The target is a DUF2384 domain-containing protein from Gammaproteobacteria.

Target sequence: MADNDMTGIERTAIEWLETMRAEDRWNLTMDEMCVLLAASKDQYKTWLELASDEVDFELDEDTLMRASLLAGVHKALALTSPSGQEYAFFNRASKASPFDGRTAKELLLDEPSIEQLFLVRNYFGSRM

Starting binder sequence: SEEELRRKALEILRKAMKDGSMSEEEVMEEFLEYAEEGEDEGLERFFAFIFELFIYLWRWRRR

Structure prediction before any mutation:
């Protein structure tokens, strides 16, 4: 056993995303997370199983980019929201374009493109 | 090729995530050598986002 044995980036990303599905966080079903990642449910389940078994795997560049954009959205909300409200703000409706009365969750599930993820990330980031 | 540069940059980050002995600065320096060889703004954007993901996850894992 190596003294420096640590989890790889892909396993860490999937473990983090799974924590974000929690009801008291983003409150996403597995199907909804798959929509955001542009992944099948079978792929996501396989990634979770590999992570649980401490087996390395690779995510393609599109999936990694989506994970990065989602982390960026959370980071922006964590920095700009009142303490402890970053998850609630992800689920808070906004009148601003492009939300038009939708939450960030609703908007991204309606239009889960890389471009939309980028716009939502930048919207919250510009509030910093 | 651009695909090969992206693959090598990801390989650096994958190895750094597993090897906890490297500092963030050391990872940044090694990663930037490959990112600076990129030929266009799309490649540079990819590198910035992937590195940002790495740093976020690396810090998250250490908590």
């Amino acid at each position: 056993m190596a003294d420096n044995d640590m989890t790889g980036i892909e396993r860490t990303a999937i473990e983090w995303l799974e924590t974000m599905r929690a009801e008291d966080r983003w409150n996403l079903t597995m199907d909804e997370m798959c929509v955001l990642l542009a992944a099948s449910k079978d792929q996501y389940k396989t990634w979770l199983e590999l992570a649980s078994d401490e087996v390395d795997f690779e995510l393609d560049e599109d999936t990694l980019m989506r994970a990065s954009l989602l982390a960026g959205v959370h980071k922006a909300l964590a920095l700009t929201s009142p303490s402890g409200q970053e998850y609630a703000f992800f689920n808070r409706a906004s009148k601003a374009s492009p939300f038009d009365g939708r939450t960030a969750k609703e908007l991204l599930l309606d239009e889960p493109s890389i471009e939309q993820l980028f716009l939502v990330r930048n919207y919250f980031g510009s509030r910093m | 090729s651009e695909e090969e540069l992206r693959r090598k940059a990801l390989e650096i980050l994958r190895k750094a995530m597993k090897d906890g002995s490297m500092s963030e600065e050391e990872v940044m320096e090694e990663f930037l050598e490959y990112a600076e060889e990129g030929e266009d703004e799309g490649l540079e954007r990819f590198f910035a986002f992937i590195f940002e993901l790495f740093i976020y996850l690396w810090r998250w894992r250490r908590r």

All structures and effects described here were predicted by computation, not measured, and real binding may differ.

## Step 1: R6E

R6E, in the binder's first helix, was computed to be strongly unfavorable. Arg6 had formed a salt bridge with the target's Glu61, and the variant could not be placed reliably on the target. Reversing the charge presumably turned an attraction into a repulsion.

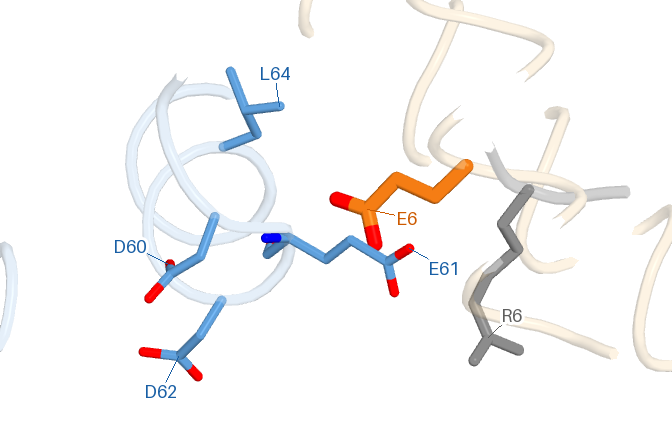
R6E laid onto the earlier pose near target Asp60, Glu61, Asp62 and Leu64, with the old side chain gray, the new one orange and the target's residues blue. Here and below, any dashes link polar atoms that lie close in one sampled model; only those that persist from model to model count as bonds in the text.

## Step 2: M17F

With M17F, also in the first helix, predicted affinity was much higher. Met17 had rested against the target's Gly8 and Ile9; phenylalanine kept both and reached Thr12. Glycine leaves the backbone exposed, and a flat ring probably covered this patch better than a flexible chain. Elsewhere, binder Arg14 gained a hydrogen bond to the backbone of target Leu59, and binder Arg45 met target Phe118. This variant became the working design.

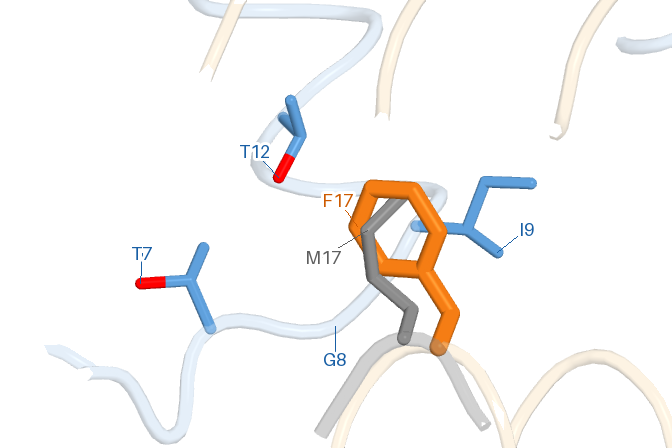
M17F with target Thr7, Gly8, Ile9 and Thr12.

## Step 3: I50Y

The I50Y variant, changed in the third helix, was predicted to bind far worse. Tyrosine retained isoleucine's contact with target Leu64 and added a hydrogen bond to the backbone of target Glu61. However, binder Arg45, Phe46 and Leu53 lost their respective contacts with target Phe118, Met65 and Leu64. Despite some gains elsewhere, the larger ring seems to have disturbed the helix's nonpolar packing. Ile50 stayed.

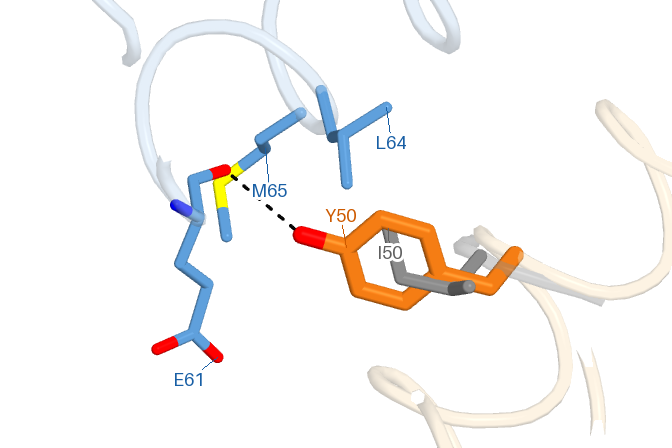
I50Y with target Glu61, Leu64 and Met65.

## Step 4: L13H, D19N and F46W

The calculation strongly disfavored L13H, D19N and F46W together, and gave no dependable binding arrangement. In the first helix, Leu13 had only grazed target Ile9 and Asp19 had no steady partner. In the third, Phe46 had lain against target Glu61 and Met65. Tryptophan may have been too bulky there, or histidine too polar at 13, but the effects could not be separated.

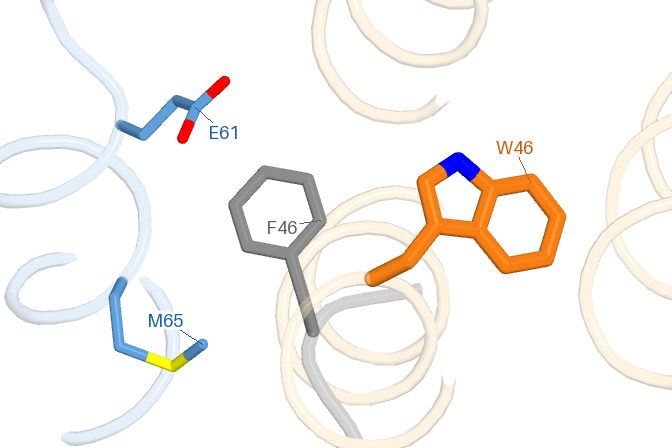
F46W overlaid on the earlier pose, with target Glu61 and Met65.

## Step 5: R6F

Predicted affinity was much lower with R6F. As in step 1, the binder's position on the target became uncertain. Phenylalanine carries no charge, so repulsion could not explain both results. The likelier common cause was the loss of Arg6's salt bridge to target Glu61, and arginine was retained.

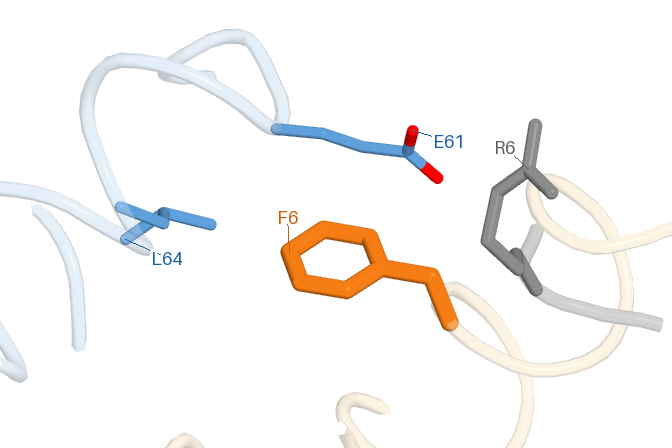
R6F with target Glu61 and Leu64.

## Step 6: F49Q

F49Q, in the third helix, left predicted affinity about the same. Phe49 had touched the target's Met65, Leu69, Phe118 and Arg121, with a backbone hydrogen bond to Ser68. Glutamine gave up Leu69 and Arg121 but made an additional hydrogen bond to Ser68, which may have offset the lost packing. The working design kept Phe49.

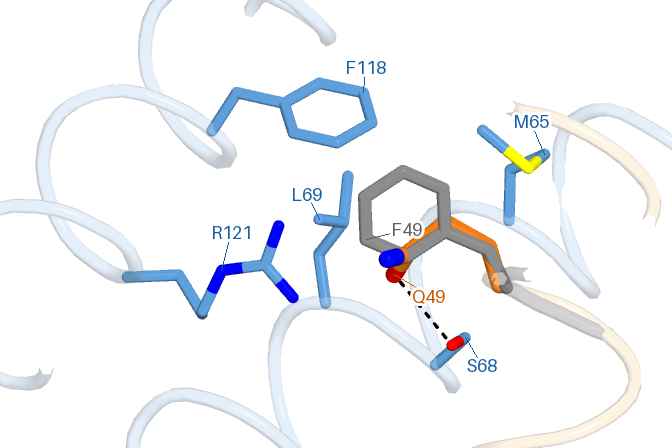
F49Q with target Met65, Ser68, Leu69, Phe118 and Arg121.

## Step 7: R14M, D19P and F54I

Combining R14M, D19P and F54I was computed to be highly unfavorable, leaving no well-defined complex. Arg14, in the first helix, had formed salt bridges with target Glu10 and Glu58, which methionine cannot do. Proline at 19 could have strained that helix, and F54I removed a third-helix ring that touched target Ile9. Any of these might have contributed, and none was kept.

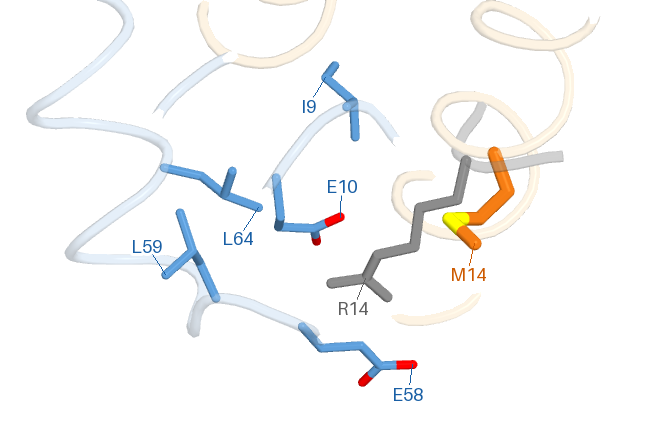
R14M superposed on the earlier pose, with target Ile9, Glu10, Glu58, Leu59 and Leu64.

## Step 8: Y56F

The calculation was essentially indifferent to Y56F, in the third helix. Removing the hydroxyl cost a hydrogen bond to target Trp16, but the ring still sat against target Trp16, Ala71 and His74. The ring therefore appeared to matter more than the hydrogen bond. Tyr56 remained in the working design.

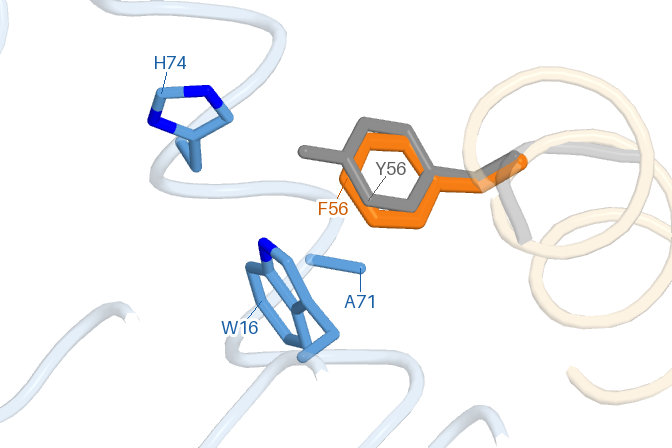
Y56F with target Trp16, Ala71 and His74.

## Step 9: R14N, R45K and F49I

A variant carrying R14N, R45K and F49I was predicted to bind much worse. Asn14 hydrogen-bonded to target Glu10 and the backbone of Ile9, but lacked arginine's salt bridges and its bond to Leu59. Lys45 still touched target Phe118, while Ile49 lost target Leu69 and Arg121. Those last contacts had also gone in step 6 at little predicted cost, which cast suspicion on position 14 without isolating it. The set was dropped.

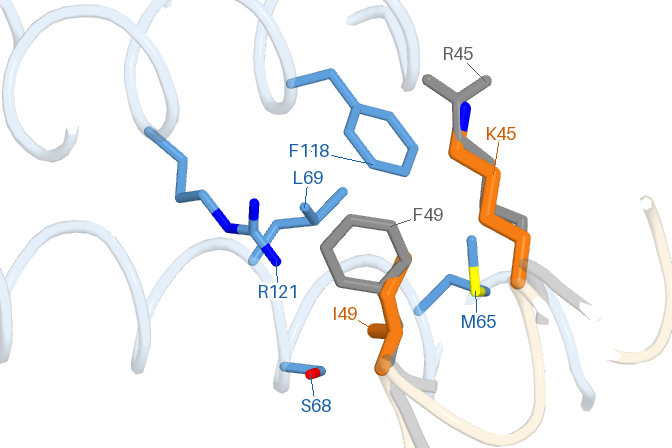
F49I and R45K with target Met65, Ser68, Leu69, Phe118 and Arg121.

## Step 10: R7Q

R7Q made no appreciable difference to predicted affinity. Neither side chain at this first-helix position had a steady target contact, in contrast to the neighboring Arg6. The mutation was not adopted.

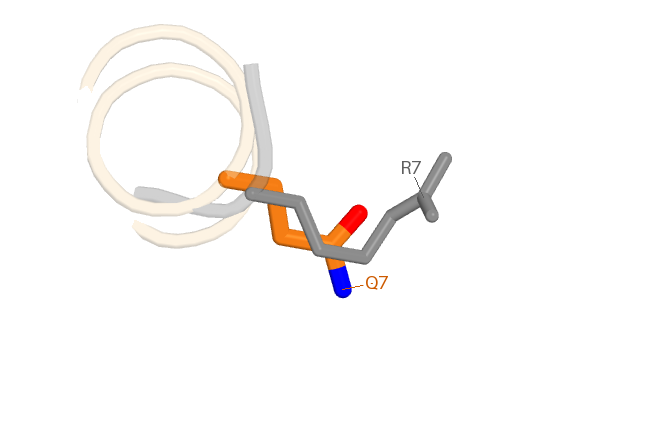
R7Q, with no target residue near enough to be drawn.

## Step 11: R14M, I50V and W60V

R14M, I50V and W60V were jointly disfavored by a wide margin, and the calculation could not settle on a placement. The binder again gave up Arg14's charge. Valine also shortened the side chain facing target Leu64 and replaced Trp60, which had covered target Thr12, Glu15, Trp16 and Thr19. These losses could not be weighed individually, and the working design stood.

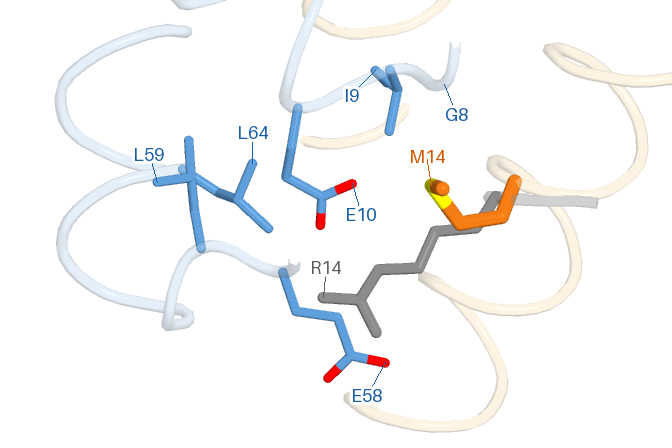
R14M laid onto the earlier pose, with target Gly8, Ile9, Glu10, Glu58, Leu59 and Leu64.

## Step 12: F49L, W60Y and R62N

Predicted affinity was higher with F49L, W60Y and R62N. Leu49, in the third helix, kept the nonpolar contacts with target Met65, Leu69 and Phe118 and fitted against Ser68, though it no longer reached Arg121. Near the binder's C-terminus, Tyr60 held target Thr12 and Trp16 but released Glu15 and Thr19. Asn62 only brushed target Met6, whereas arginine had paired with Asp5.

In the first helix, Phe17 and Lys18 gained contacts with target Thr7 and Asp5, respectively. The smaller side chains may have let the binder seat better, but the contacts did not clearly explain the gain. All three mutations were carried forward.

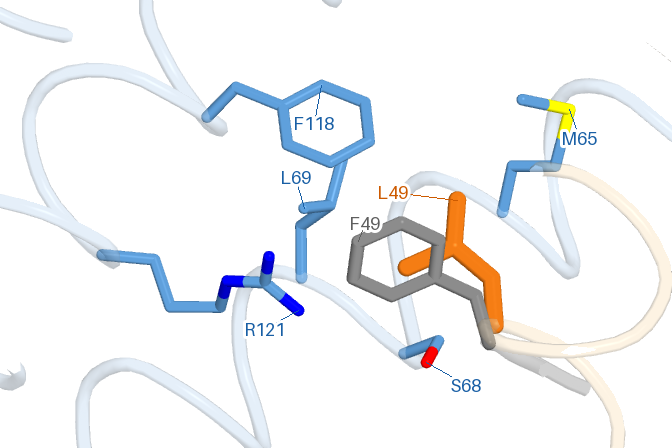
F49L with target Met65, Ser68, Leu69, Phe118 and Arg121.

## Step 13: E44K, Y56F and W58E

The third-helix mutations E44K, Y56F and W58E were together computed to be favorable. Phe56 kept its ring contacts and lost the hydrogen bond to target Trp16, a change that had been neutral alone in step 8. Binder positions 44 and 58 had no steady target contact before or after, and some packing was lost elsewhere, so the interface offered no explanation. An effect on the binder's own fold or charge distribution was possible. The variant became the working design.

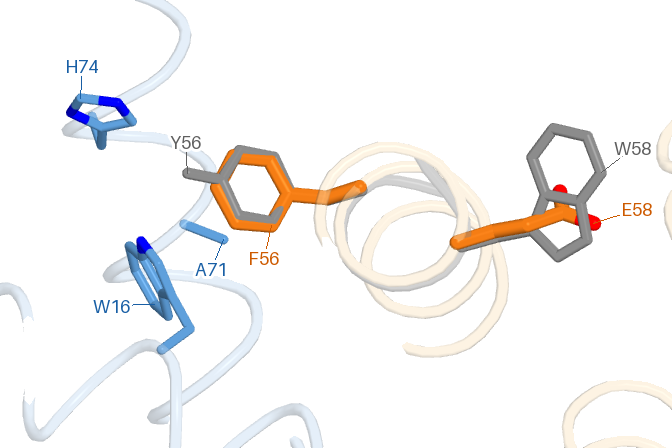
Y56F and W58E, shown with target Trp16, Ala71 and His74.

## Step 14: R14N, L53F and L57F

With R14N, L53F and L57F, the binder was predicted to bind far worse. Both third-helix rings reached further than the leucines had, Phe53 to target Ala13 and Phe57 to target Trp16 and Ala71. But the binder shifted, Asn14 made only glancing contact with target Glu10, and binder Arg6 and Phe17 lost packing against target Glu61 and Gly8, respectively. Crowding, the missing Arg14 salt bridges, or both could have been responsible. None of the mutations was retained.

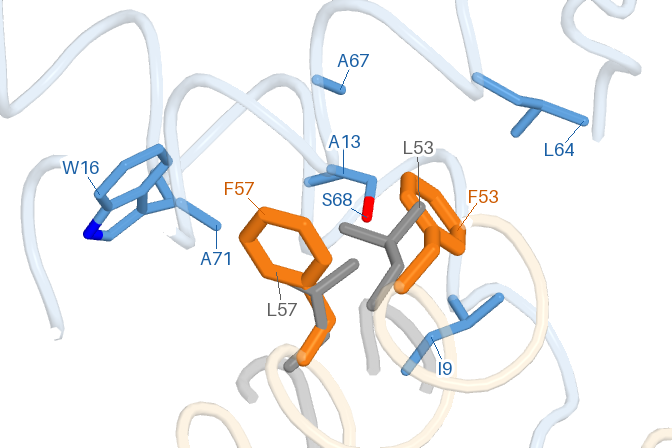
L57F and L53F with target Ile9, Ala13, Trp16, Leu64, Ala67, Ser68 and Ala71.

## Step 15: L43S

The calculation favored L43S, in the third helix. Neither leucine nor serine touched the target steadily, so any benefit was presumably indirect. Binder Arg45 gained target Met65 and binder Phe17 regained target Thr7, while binder Leu13 and Leu53 lost target Ile9 and Leu64, respectively. These mixed changes left the cause unclear. Ser43 entered the working design.

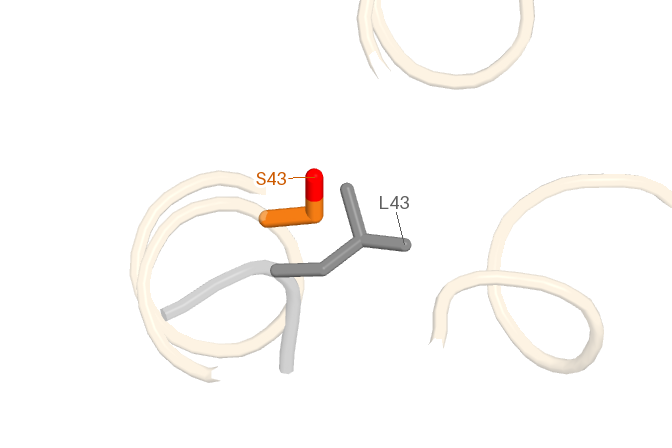
L43S, which has no target residue close enough to show.

## Step 16: R45I

R45I lowered predicted affinity. Arg45, in the third helix, had spanned target Met65 and Phe118, whereas the shorter, branched isoleucine touched only Phe118. Arginine's long chain can pack against nonpolar groups, so its reach may have mattered, though its charge was lost too. Arg45 was kept.

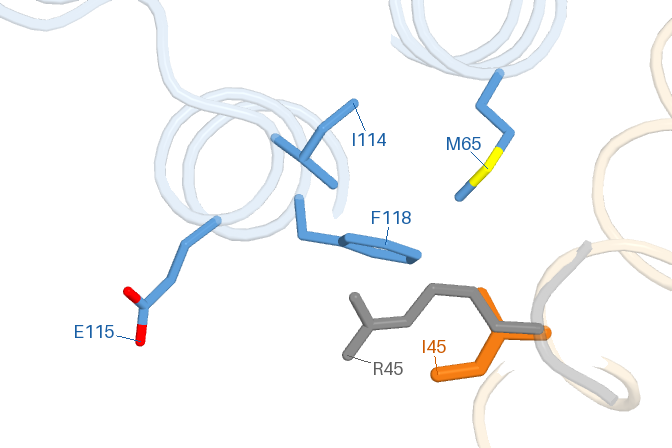
R45I with target Met65, Ile114, Glu115 and Phe118.

## Step 17: R45G

R45G was computed to be unfavorable. Without a side chain, the position lost both target Met65 and Phe118, and glycine may also have loosened the helix. Together with step 16, this suggested a preference for a long side chain here. The working design was unchanged.

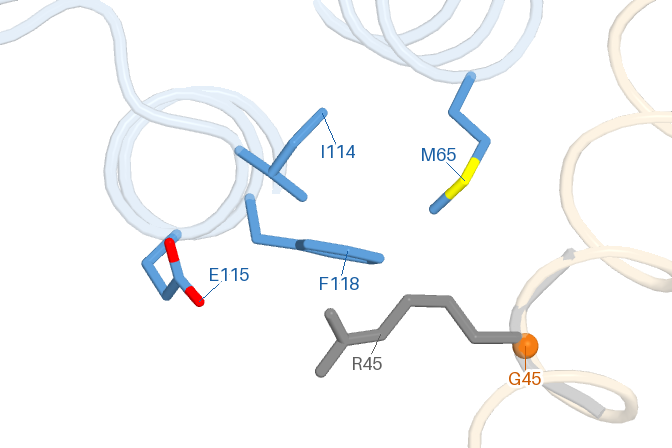
R45G with target Met65, Ile114, Glu115 and Phe118.

## Step 18: E11A, F17K and K18S

Predicted affinity was far lower after E11A, F17K and K18S, all in the first helix. Position 11 had no steady target contact either way. Lys17 touched only target Met6, abandoning the Thr7, Gly8, Ile9 and Thr12 patch that phenylalanine had covered. Ser18 lost lysine's salt bridges to target Asp5 and Asp56 and its backbone hydrogen bond with Met6. The losses at 17 and 18 probably explained the drop, in unknown proportions, and the set was discarded.

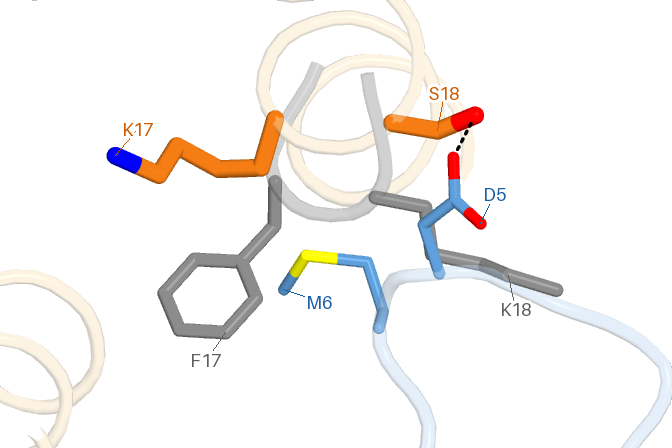
K18S and F17K with target Asp5 and Met6, the old binder laid onto the new pose.

## Final design and the target's preferences

The best design overall came from step 15 and carried M17F, L43S, E44K, F49L, Y56F, W58E, W60Y and R62N. It was predicted to bind far better than the starting binder, with a confidently modelled interface.

Final binder sequence: SEEELRRKALEILRKAFKDGSMSEEEVMEEFLEYAEEGEDEGSKRFFALIFELFIFLERYRNR

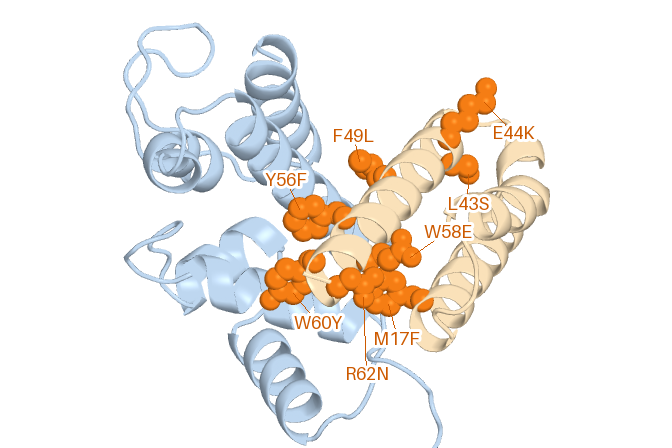
The whole final complex, with the target pale blue, the binder pale orange and the side chains that differ from the start as orange spheres.

On the binder's first helix, the predictions favored positive side chains facing the target's acidic residues: Arg6 for Glu61, Arg14 for Glu10 and Glu58, and Lys18 for Asp5 and Asp56. The evidence was most direct for Arg6, since the other two were only changed in combinations. An aromatic ring at 17, covering target Thr7, Gly8, Ile9 and Thr12, gave the clearest predicted gain.

On the third helix, they favored mostly nonpolar side chains of fitting size. Binder Arg45, Phe46 and Leu49 gathered around target Met65, with Arg45 and Leu49 also meeting Phe118; position 49 tolerated glutamine as well. Leu53 lay against target Ala67 and Ser68, and Leu57 against Ile9, Thr12 and Ala13. Rings at 56 and 60 met target Trp16, with no apparent need for a hydroxyl at 56.

The predictions argued against removing the first helix's interface charges, shortening Arg45 to isoleucine or glycine, and putting tyrosine at 50. Larger rings at 46, 53 and 57 were also suspect, though only tried alongside other mutations. New contacts did not make a design more favorable when established ones were displaced.